# Interface mutations in a minibinder against ribosomal protein uS5

The target is bacterial small ribosomal subunit protein uS5.

Target sequence: MKYQKTEKKEFEEKVIEISRISRTVKGGRRIRFRALVVIGNRNGKAGYGVAKSTEVVDAISKAINQAKKKMLTIQLNEHKSISREIKVKYASAQVILKPATTGTSLVAGGPVRSVVEAFGINNIISKNIGSANKINIVKAVFLALKRLS

Starting binder sequence: MTFEEVEEFLNRKIKSSYEYIKEFVKKFEKEIVKQTAELIIEGLTVEAENFLEEVLADNGGKELEKAKEYLSRILKSIEELAKEFEKLIEEKQ

Co-folded model of the target and the binder:
Amino acid sequence: MKYQKTEKKEFEEKVIEISRISRTVKGGRRIRFRALVVIGNRNGKAGYGVAKSTEVVDAISKAINQAKKKMLTIQLNEHKSISREIKVKYASAQVILKPATTGTSLVAGGPVRSVVEAFGINNIISKNIGSANKINIVKAVFLALKRLS
Amino acid sequence: MTFEEVEEFLNRKIKSSYEYIKEFVKKFEKEIVKQTAELIIEGLTVEAENFLEEVLADNGGKELEKAKEYLSRILKSIEELAKEFEKLIEEKQ
Repeated sequence: MKYQKTEKKEFEEKVIEISRISRTVKGGRRIRFRALVVIGNRNGKAGYGVAKSTEVVDAISKAINQAKKKMLTIQLNEHKSISREIKVKYASAQVILKPATTGTSLVAGGPVRSVVEAFGINNIISKNIGSANKINIVKAVFLALKRLS
Repeated sequence: MTFEEVEEFLNRKIKSSYEYIKEFVKKFEKEIVKQTAELIIEGLTVEAENFLEEVLADNGGKELEKAKEYLSRILKSIEELAKEFEKLIEEKQ
């Protein structure tokens, strides 16, 4: 899908990570790539995708398509934030999300920031504990937001 | 596939990769574009080596010098692509 379309744009796309996941096997080199993407409308709706391919471009395209098929919708409060504090663990990644009032802005970095921005959350504080695995962090954030919705 | 078919296939991939990054640079942050471009180059290089090795093996190893000639040309084209990627990335605001 080309990105220069005149139609109404529903979702902003962000590639969080693109990485090589395999290299060498008997009889030659074999490379696969993995893409982690987040898409969202900045208005309470976002999704993520994780996909693999022998081609970088294809991995990104597949991840975007996966994200479109599994969207989460949440309701933001009057401060463009979540309703209550929540702590979630996914695999070894642990994410704590705390609501904040208008004027606090985003106290979040890396993958968490990408996800909450995709939802249009403007006022939130986050902490990551444990694993720095970006895929697990994104899954943890989505799980937390799903539990609050 | 023959050596000629492999070269034609890879040259088309090189061209489409350039067009992809040209649009990708407009949409995404400089660092992720750089990482994506580097991985595309790595993937093309490995693919070129694997395809030509397979064609050479199908010939019982008898056309080694021809395989080297094709690989050299394709790798030079990939190197030129990498330089074009660098230009696109440096021009990014």

All structures and changes in binding described here are computational predictions, and none has been checked by experiment.

## Binder helix 3 and the surface around target E55 and V57

The first mutant, A82→S, has a neutral predicted effect. Position 82 lies in binder helix 3, where neither alanine nor serine keeps up a contact with the target, so the added hydroxyl appears to have nothing to act on. The starting design remains the parent, meaning the best design so far and the basis of the next mutant.

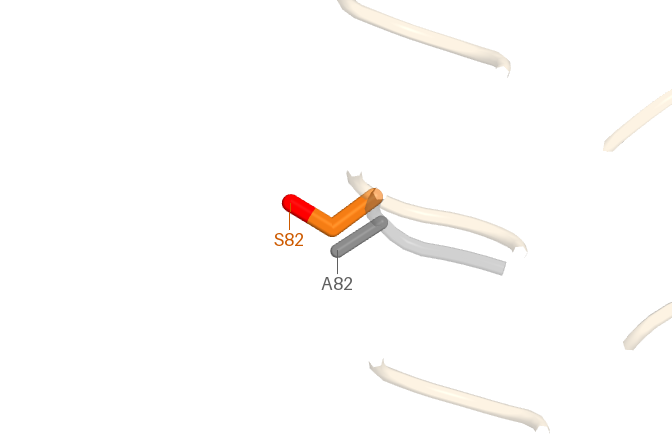
Binder mutation A82→S, with the old side chain in gray and the new one in orange; target residues, otherwise blue, are too distant to appear. Dashes in these pictures mark polar contacts in a single prediction; the text follows the consensus of the predictions, so the two can differ.

S17→Y, in helix 1, also leaves predicted binding about where it was. The serine has no lasting partner on the target, whereas the tyrosine rests against target V57, and binder E29 gains a salt bridge to target K14 elsewhere. These additions bring no evident benefit, and the mutation is not kept.

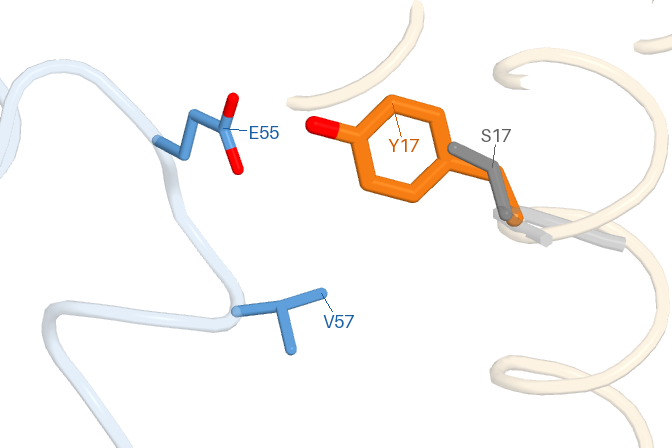
Binder mutation S17→Y beside target E55 and V57.

For E47→Q, in helix 2, the predicted effect is positive. The original glutamate holds its negative charge close to that of target E55, while the glutamine only grazes that residue. Replacing a carboxylate with a neutral amide of similar size probably helps by relieving repulsion. This mutant becomes the parent.

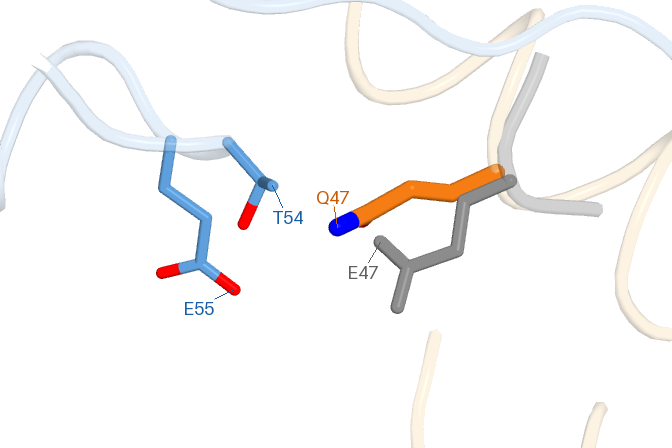
Binder mutation E47→Q with target T54 and E55.

Repeated on the Q47 parent, S17→Y has a negative predicted effect. The tyrosine again reaches target V57, which the serine does not, and now also forms a hydrogen bond to target E55. The contacts do not explain the decline, although the comparison shows that one mutation can fare differently in closely related backgrounds. S17 stays.

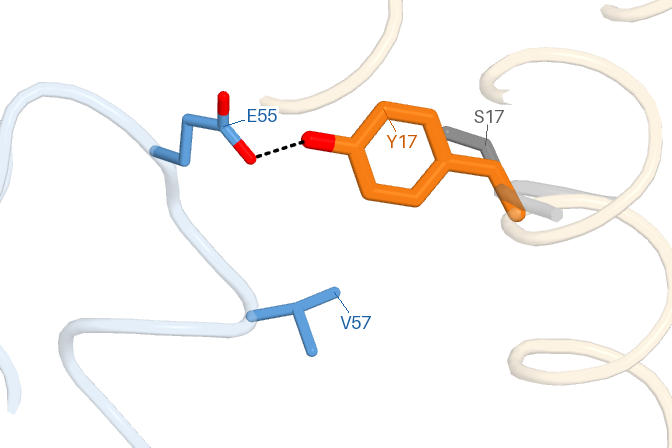
S17→Y in the Q47 binder, with target E55 and V57.

The predicted effect of Y20→F, in helix 1, is negative as well. Without the hydroxyl, the ring still lies against target V57 and also meets target I60, but binder I32 loses the packing on target E17 that it has in the parent. A small shift in how the binder sits may outweigh the local gain. The parent is unchanged.

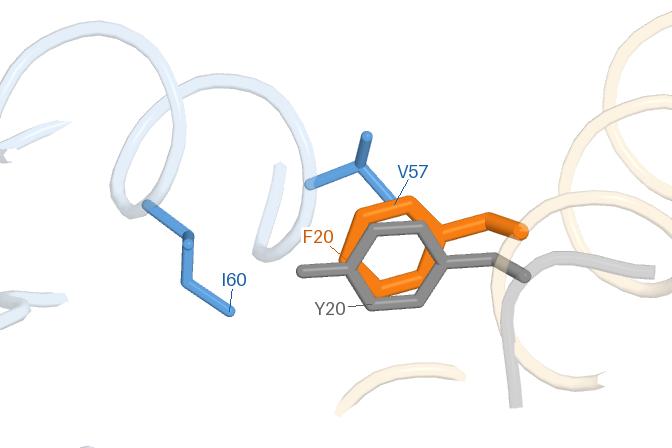
Binder mutation Y20→F with target V57 and I60.

## The target strands and the region around target R20

E42→Y, in helix 2, gives a negative predicted effect. The glutamate packs against target R20 and I31 and forms a salt bridge with the arginine. Tyrosine preserves that packing and extends it to target F33, but offers R20 a hydrogen bond in place of the ion pair. Charge pairing seems to matter more here than extra aromatic surface, and E42 is retained.

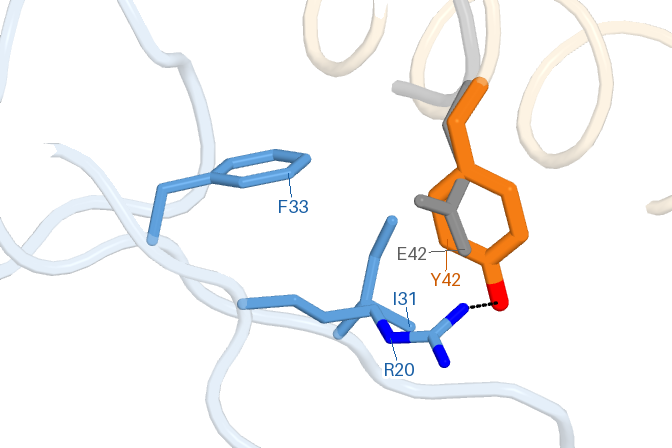
Binder mutation E42→Y among target R20, I31 and F33.

The combination F24→W + I32→Y + V46→E + E49→S has a strongly negative predicted effect. In the parent, binder F24 lies on target V15 and I60, binder I32 on target V15 and E17, and binder V46 on target R29 and I31, while binder E49 pairs with the charge of target R29. The mutant cannot be placed reliably on the target, so its contacts are unknown. Crowding by larger rings, a charge at a packing site and a lost salt bridge are all plausible causes that this mutant cannot separate. None of the mutations is kept.

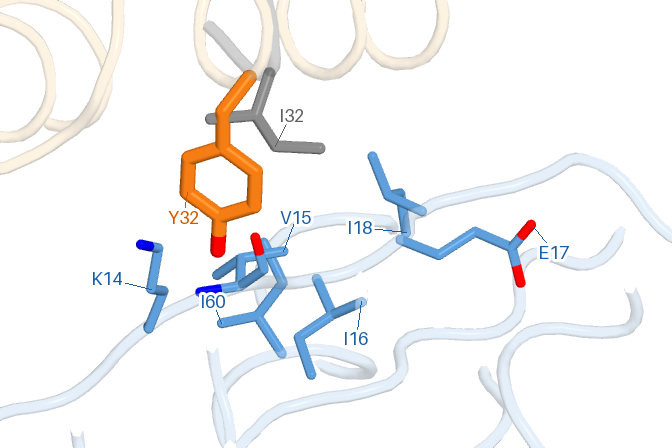
Binder mutation I32→Y, overlaid on the parent's pose, with target K14 through I18 and I60.

With E42→K, the predicted effect is strongly negative, and no dependable binding mode emerges. The mutation replaces the acidic partner of target R20 with a positive side chain, presumably turning attraction into repulsion. This fits the milder loss with tyrosine: at binder position 42, the acid fares best, the neutral residue worse and the base worst.

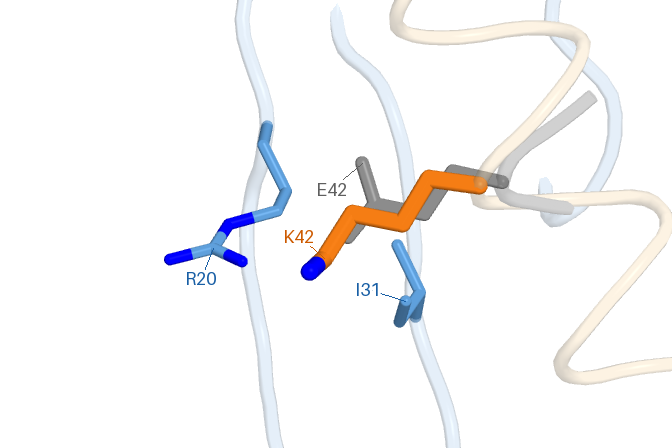
Binder mutation E42→K next to target R20 and I31.

## Binder helices 1 and 2 and their connecting loop

Y20→L has a large negative predicted effect. The parent's tyrosine covers target V57, whereas the leucine mutant has no well-defined position on the target. Leucine is hydrophobic but lacks a broad, flat ring, and its poorer showing relative to phenylalanine suggests that shape matters at this site. The parent keeps Y20.

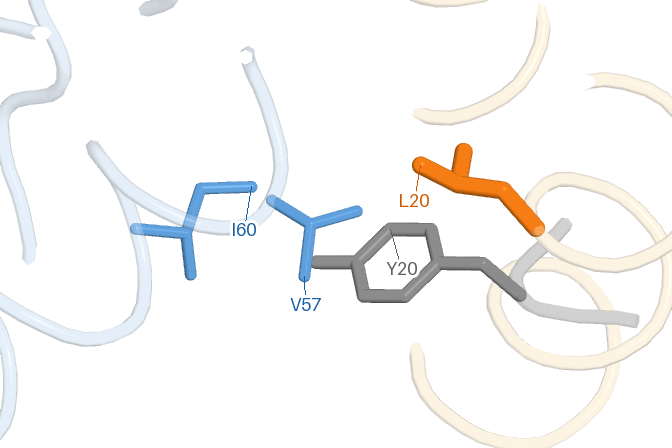
Binder mutation Y20→L near target V57 and I60.

For E29→Q + I32→Y + E42→A + E49→D, the predicted effect is again strongly negative. Binder E29, E42 and E49 form salt bridges in the parent with target K14, R20 and R29, respectively, and binder I32 sits against target V15 and E17. The mutant complex is too uncertain to inspect. Removing or shortening these acids could weaken charge pairing, and tyrosine may fit poorly at position 32, but no single mutation can be blamed. The set is discarded.

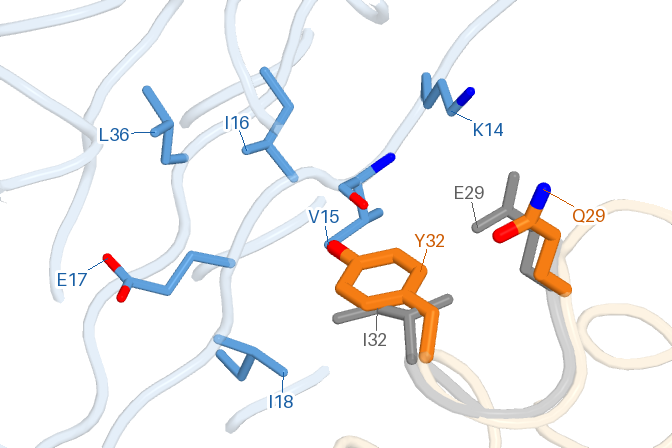
Binder mutations I32→Y + E29→Q, overlaid on the parent's pose, with target K14 through I18 and L36.

F24→Q, in helix 1, produces a strongly negative predicted effect and is not kept. The phenylalanine spans target V15, on a strand, and target I60, on a helix, while the glutamine holds no persistent contact. A flexible polar amide is probably a poor substitute for a ring that shields this nonpolar patch from water.

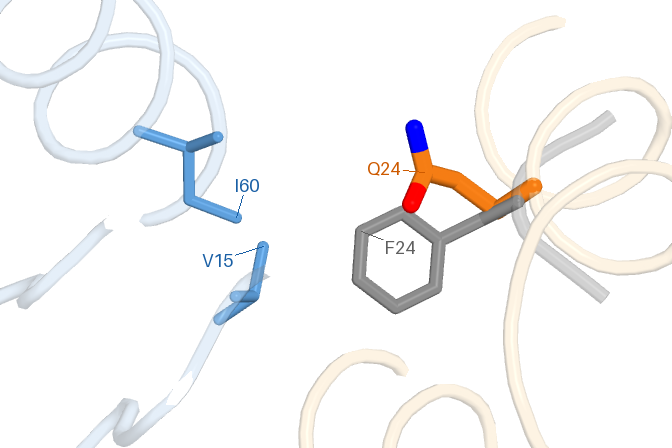
Binder mutation F24→Q with target V15 and I60.

The predicted effect of L39→I, in helix 2, is strongly negative. Leucine nestles against target I18, S19 and F33, but the isoleucine mutant yields no trustworthy arrangement of the complex. Because these side chains are isomers, the likely cause is geometry: isoleucine branches next to the backbone, which changes its fit and suits a helix less well. L39 stays.

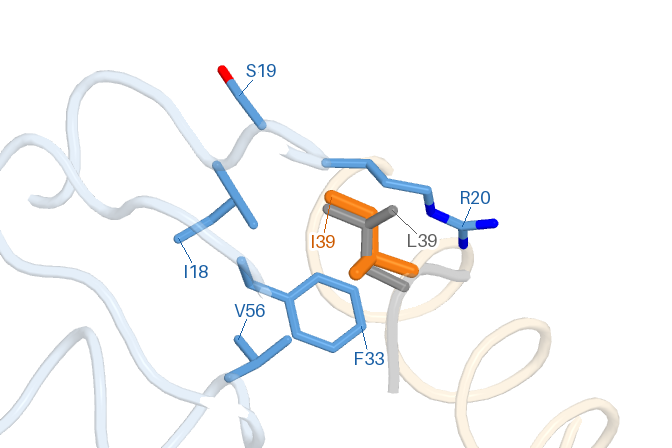
Binder mutation L39→I among target I18, S19, R20, F33 and V56.

K13→Y, in helix 1, likewise has a strongly negative predicted effect. The lysine forms a salt bridge with target E55, and the tyrosine merely leans on that residue. The loss of charge pairing is the likely cost, in keeping with the apparent sensitivity to charge near target E55 seen with E47→Q. The parent retains K13.

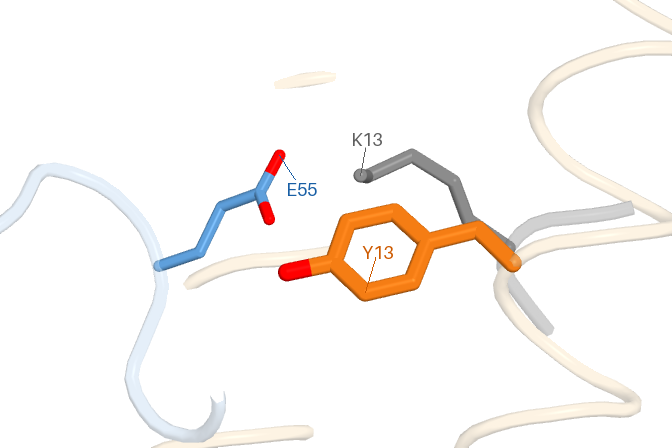
Binder mutation K13→Y opposite target E55.

## The surface around target F33, E55 and V56

For S17→Y + Y20→F + G43→E + F51→K, the predicted effect is positive. Binder Y17 adds packing on target V57, and F20 maintains the contact that Y20 makes there. In helix 2, G43 only brushes target F33, whereas E43 packs against target F33 and E55 and hydrogen-bonds to the backbone of target V56, at the price of a negative charge near E55. Position 51 has no stable target contact as either phenylalanine or lysine.

The new contacts of E43 are a plausible source of the gain, as is replacing a flexible glycine within a helix, but no mutant isolates that change. S17→Y and Y20→F are each unfavorable alone on the same parent, so they may either cooperate or be offset by the other mutations. All four are carried forward in the new parent.

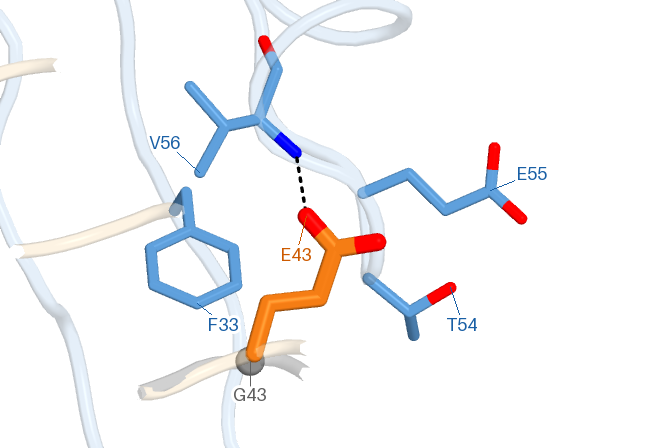
Binder mutation G43→E with target F33, T54, E55 and V56.

E43→D + V46→A + E49→D + N50→G, all in helix 2, has a strongly negative predicted effect. In the parent, binder E43 reaches the backbone of target V56, and binder V46 lies on target R29 and I31. Target R29 also receives a salt bridge from binder E49 and a hydrogen bond to its backbone from binder N50. The mutant's placement is unreliable. Every mutation shortens a side chain, so the helix may no longer reach its partners, and glycine may also loosen it. The parent is unchanged.

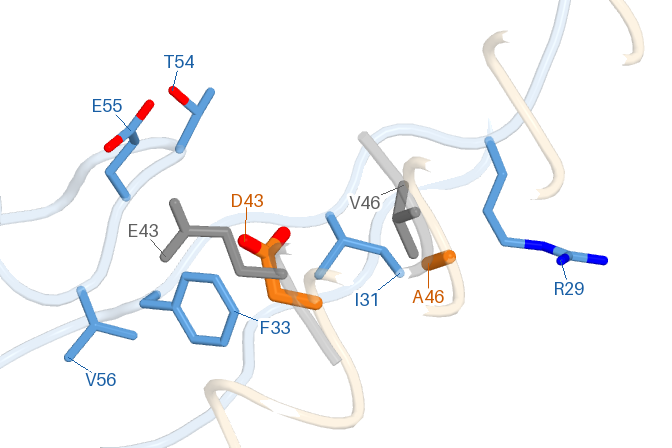
Binder mutations E43→D + V46→A with target R29, I31, F33 and T54 through V56.

The predicted effect of K13→R + F20→R + E43→Q + Q47→H is strongly negative, although much of the local contact survives. Binder R13 keeps the salt bridge to target E55, and binder R20 still lies on target V57. Q43 preserves the packing and backbone hydrogen bond of E43 without the charge clash, while H47 skims target T54 but no longer E55.

Elsewhere, binder Y17 gains a hydrogen bond to target E55, and binder K27 gains packing and a salt bridge with target E13. However, binder F24 loses target V15, and binder I32 loses target E17. Poorer packing along this strand and the missing ring at binder position 20 may outweigh the polar gains, though the individual contributions are unresolved. These mutations are dropped.

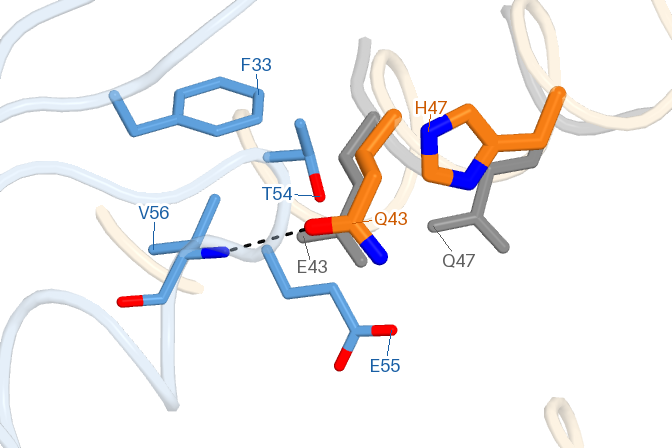
Binder mutations E43→Q + Q47→H with target F33, T54, E55 and V56.

## The binder loop beside target E13 to V15

F28→Q, in the loop between helices 1 and 2, has a positive predicted effect. The phenylalanine rests on target E13 and K14. Glutamine packs against target K14 and V15 and hydrogen-bonds to the backbone of target E13 and V15, although binder I32 loses its contact with target E17. An amide can both donate and accept hydrogen bonds, which probably suits this exposed strand backbone better than a nonpolar ring does. The mutation is kept.

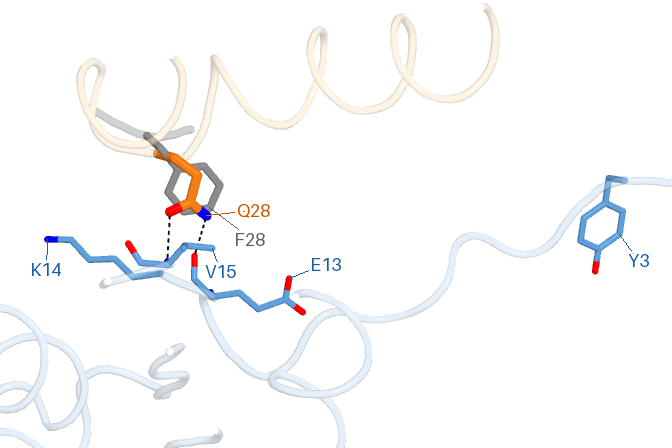
Binder mutation F28→Q with target Y3, E13, K14 and V15.

## The complete interface

The best design overall carries S17→Y + Y20→F + F28→Q + G43→E + E47→Q + F51→K, and its predicted binding is far better than that of the starting design.

Final binder sequence: MTFEEVEEFLNRKIKSYYEFIKEFVKKQEKEIVKQTAELIIEELTVQAENKLEEVLADNGGKELEKAKEYLSRILKSIEELAKEFEKLIEEKQ

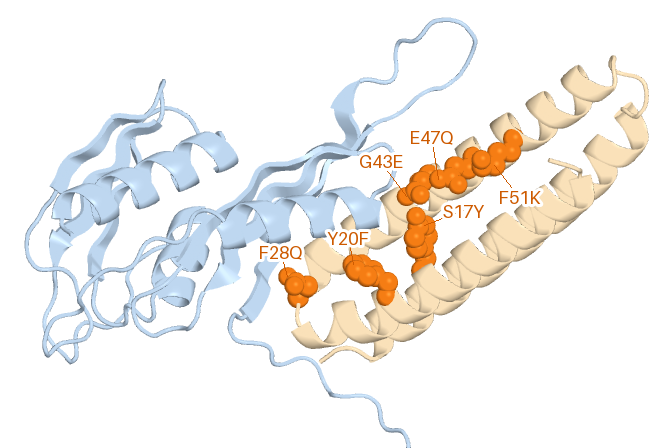
The final complex, with the target in pale blue, the binder in pale orange and the side chains that differ from the start as orange spheres.

## What uS5 wants from a binder

The predictions favor closely fitted hydrophobic side chains at the center of the interface: phenylalanine at binder position 24 over target V15 and I60, leucine at 39 against target I18, S19 and F33, and an aromatic ring at 20 on target V57. Glutamine at 24, isoleucine at 39 and leucine at 20 each carry a large predicted penalty.

Around this center, the models favor complementary charges, most clearly binder K13 opposite target E55 and binder E42 opposite target R20. Binder E29 and E49 pair with target K14 and R29, and binder V46 and N50 also engage the target's R29 loop, although these positions are varied only in combinations. At binder position 47, near target E55, neutral glutamine is preferred to glutamate.

Side chains that reach the target backbone also appear favorable. Glutamine at binder position 28 has direct support, whereas glutamate at 43 is supported only together with Y17, F20 and K51. The predictions argue against trading the salt bridges at 13 and 42 for aromatic packing, facing target R20 with a positive charge, or shortening the contact residues of helix 2 together. They favor a match in shape, charge and hydrogen bonding over added contact for its own sake.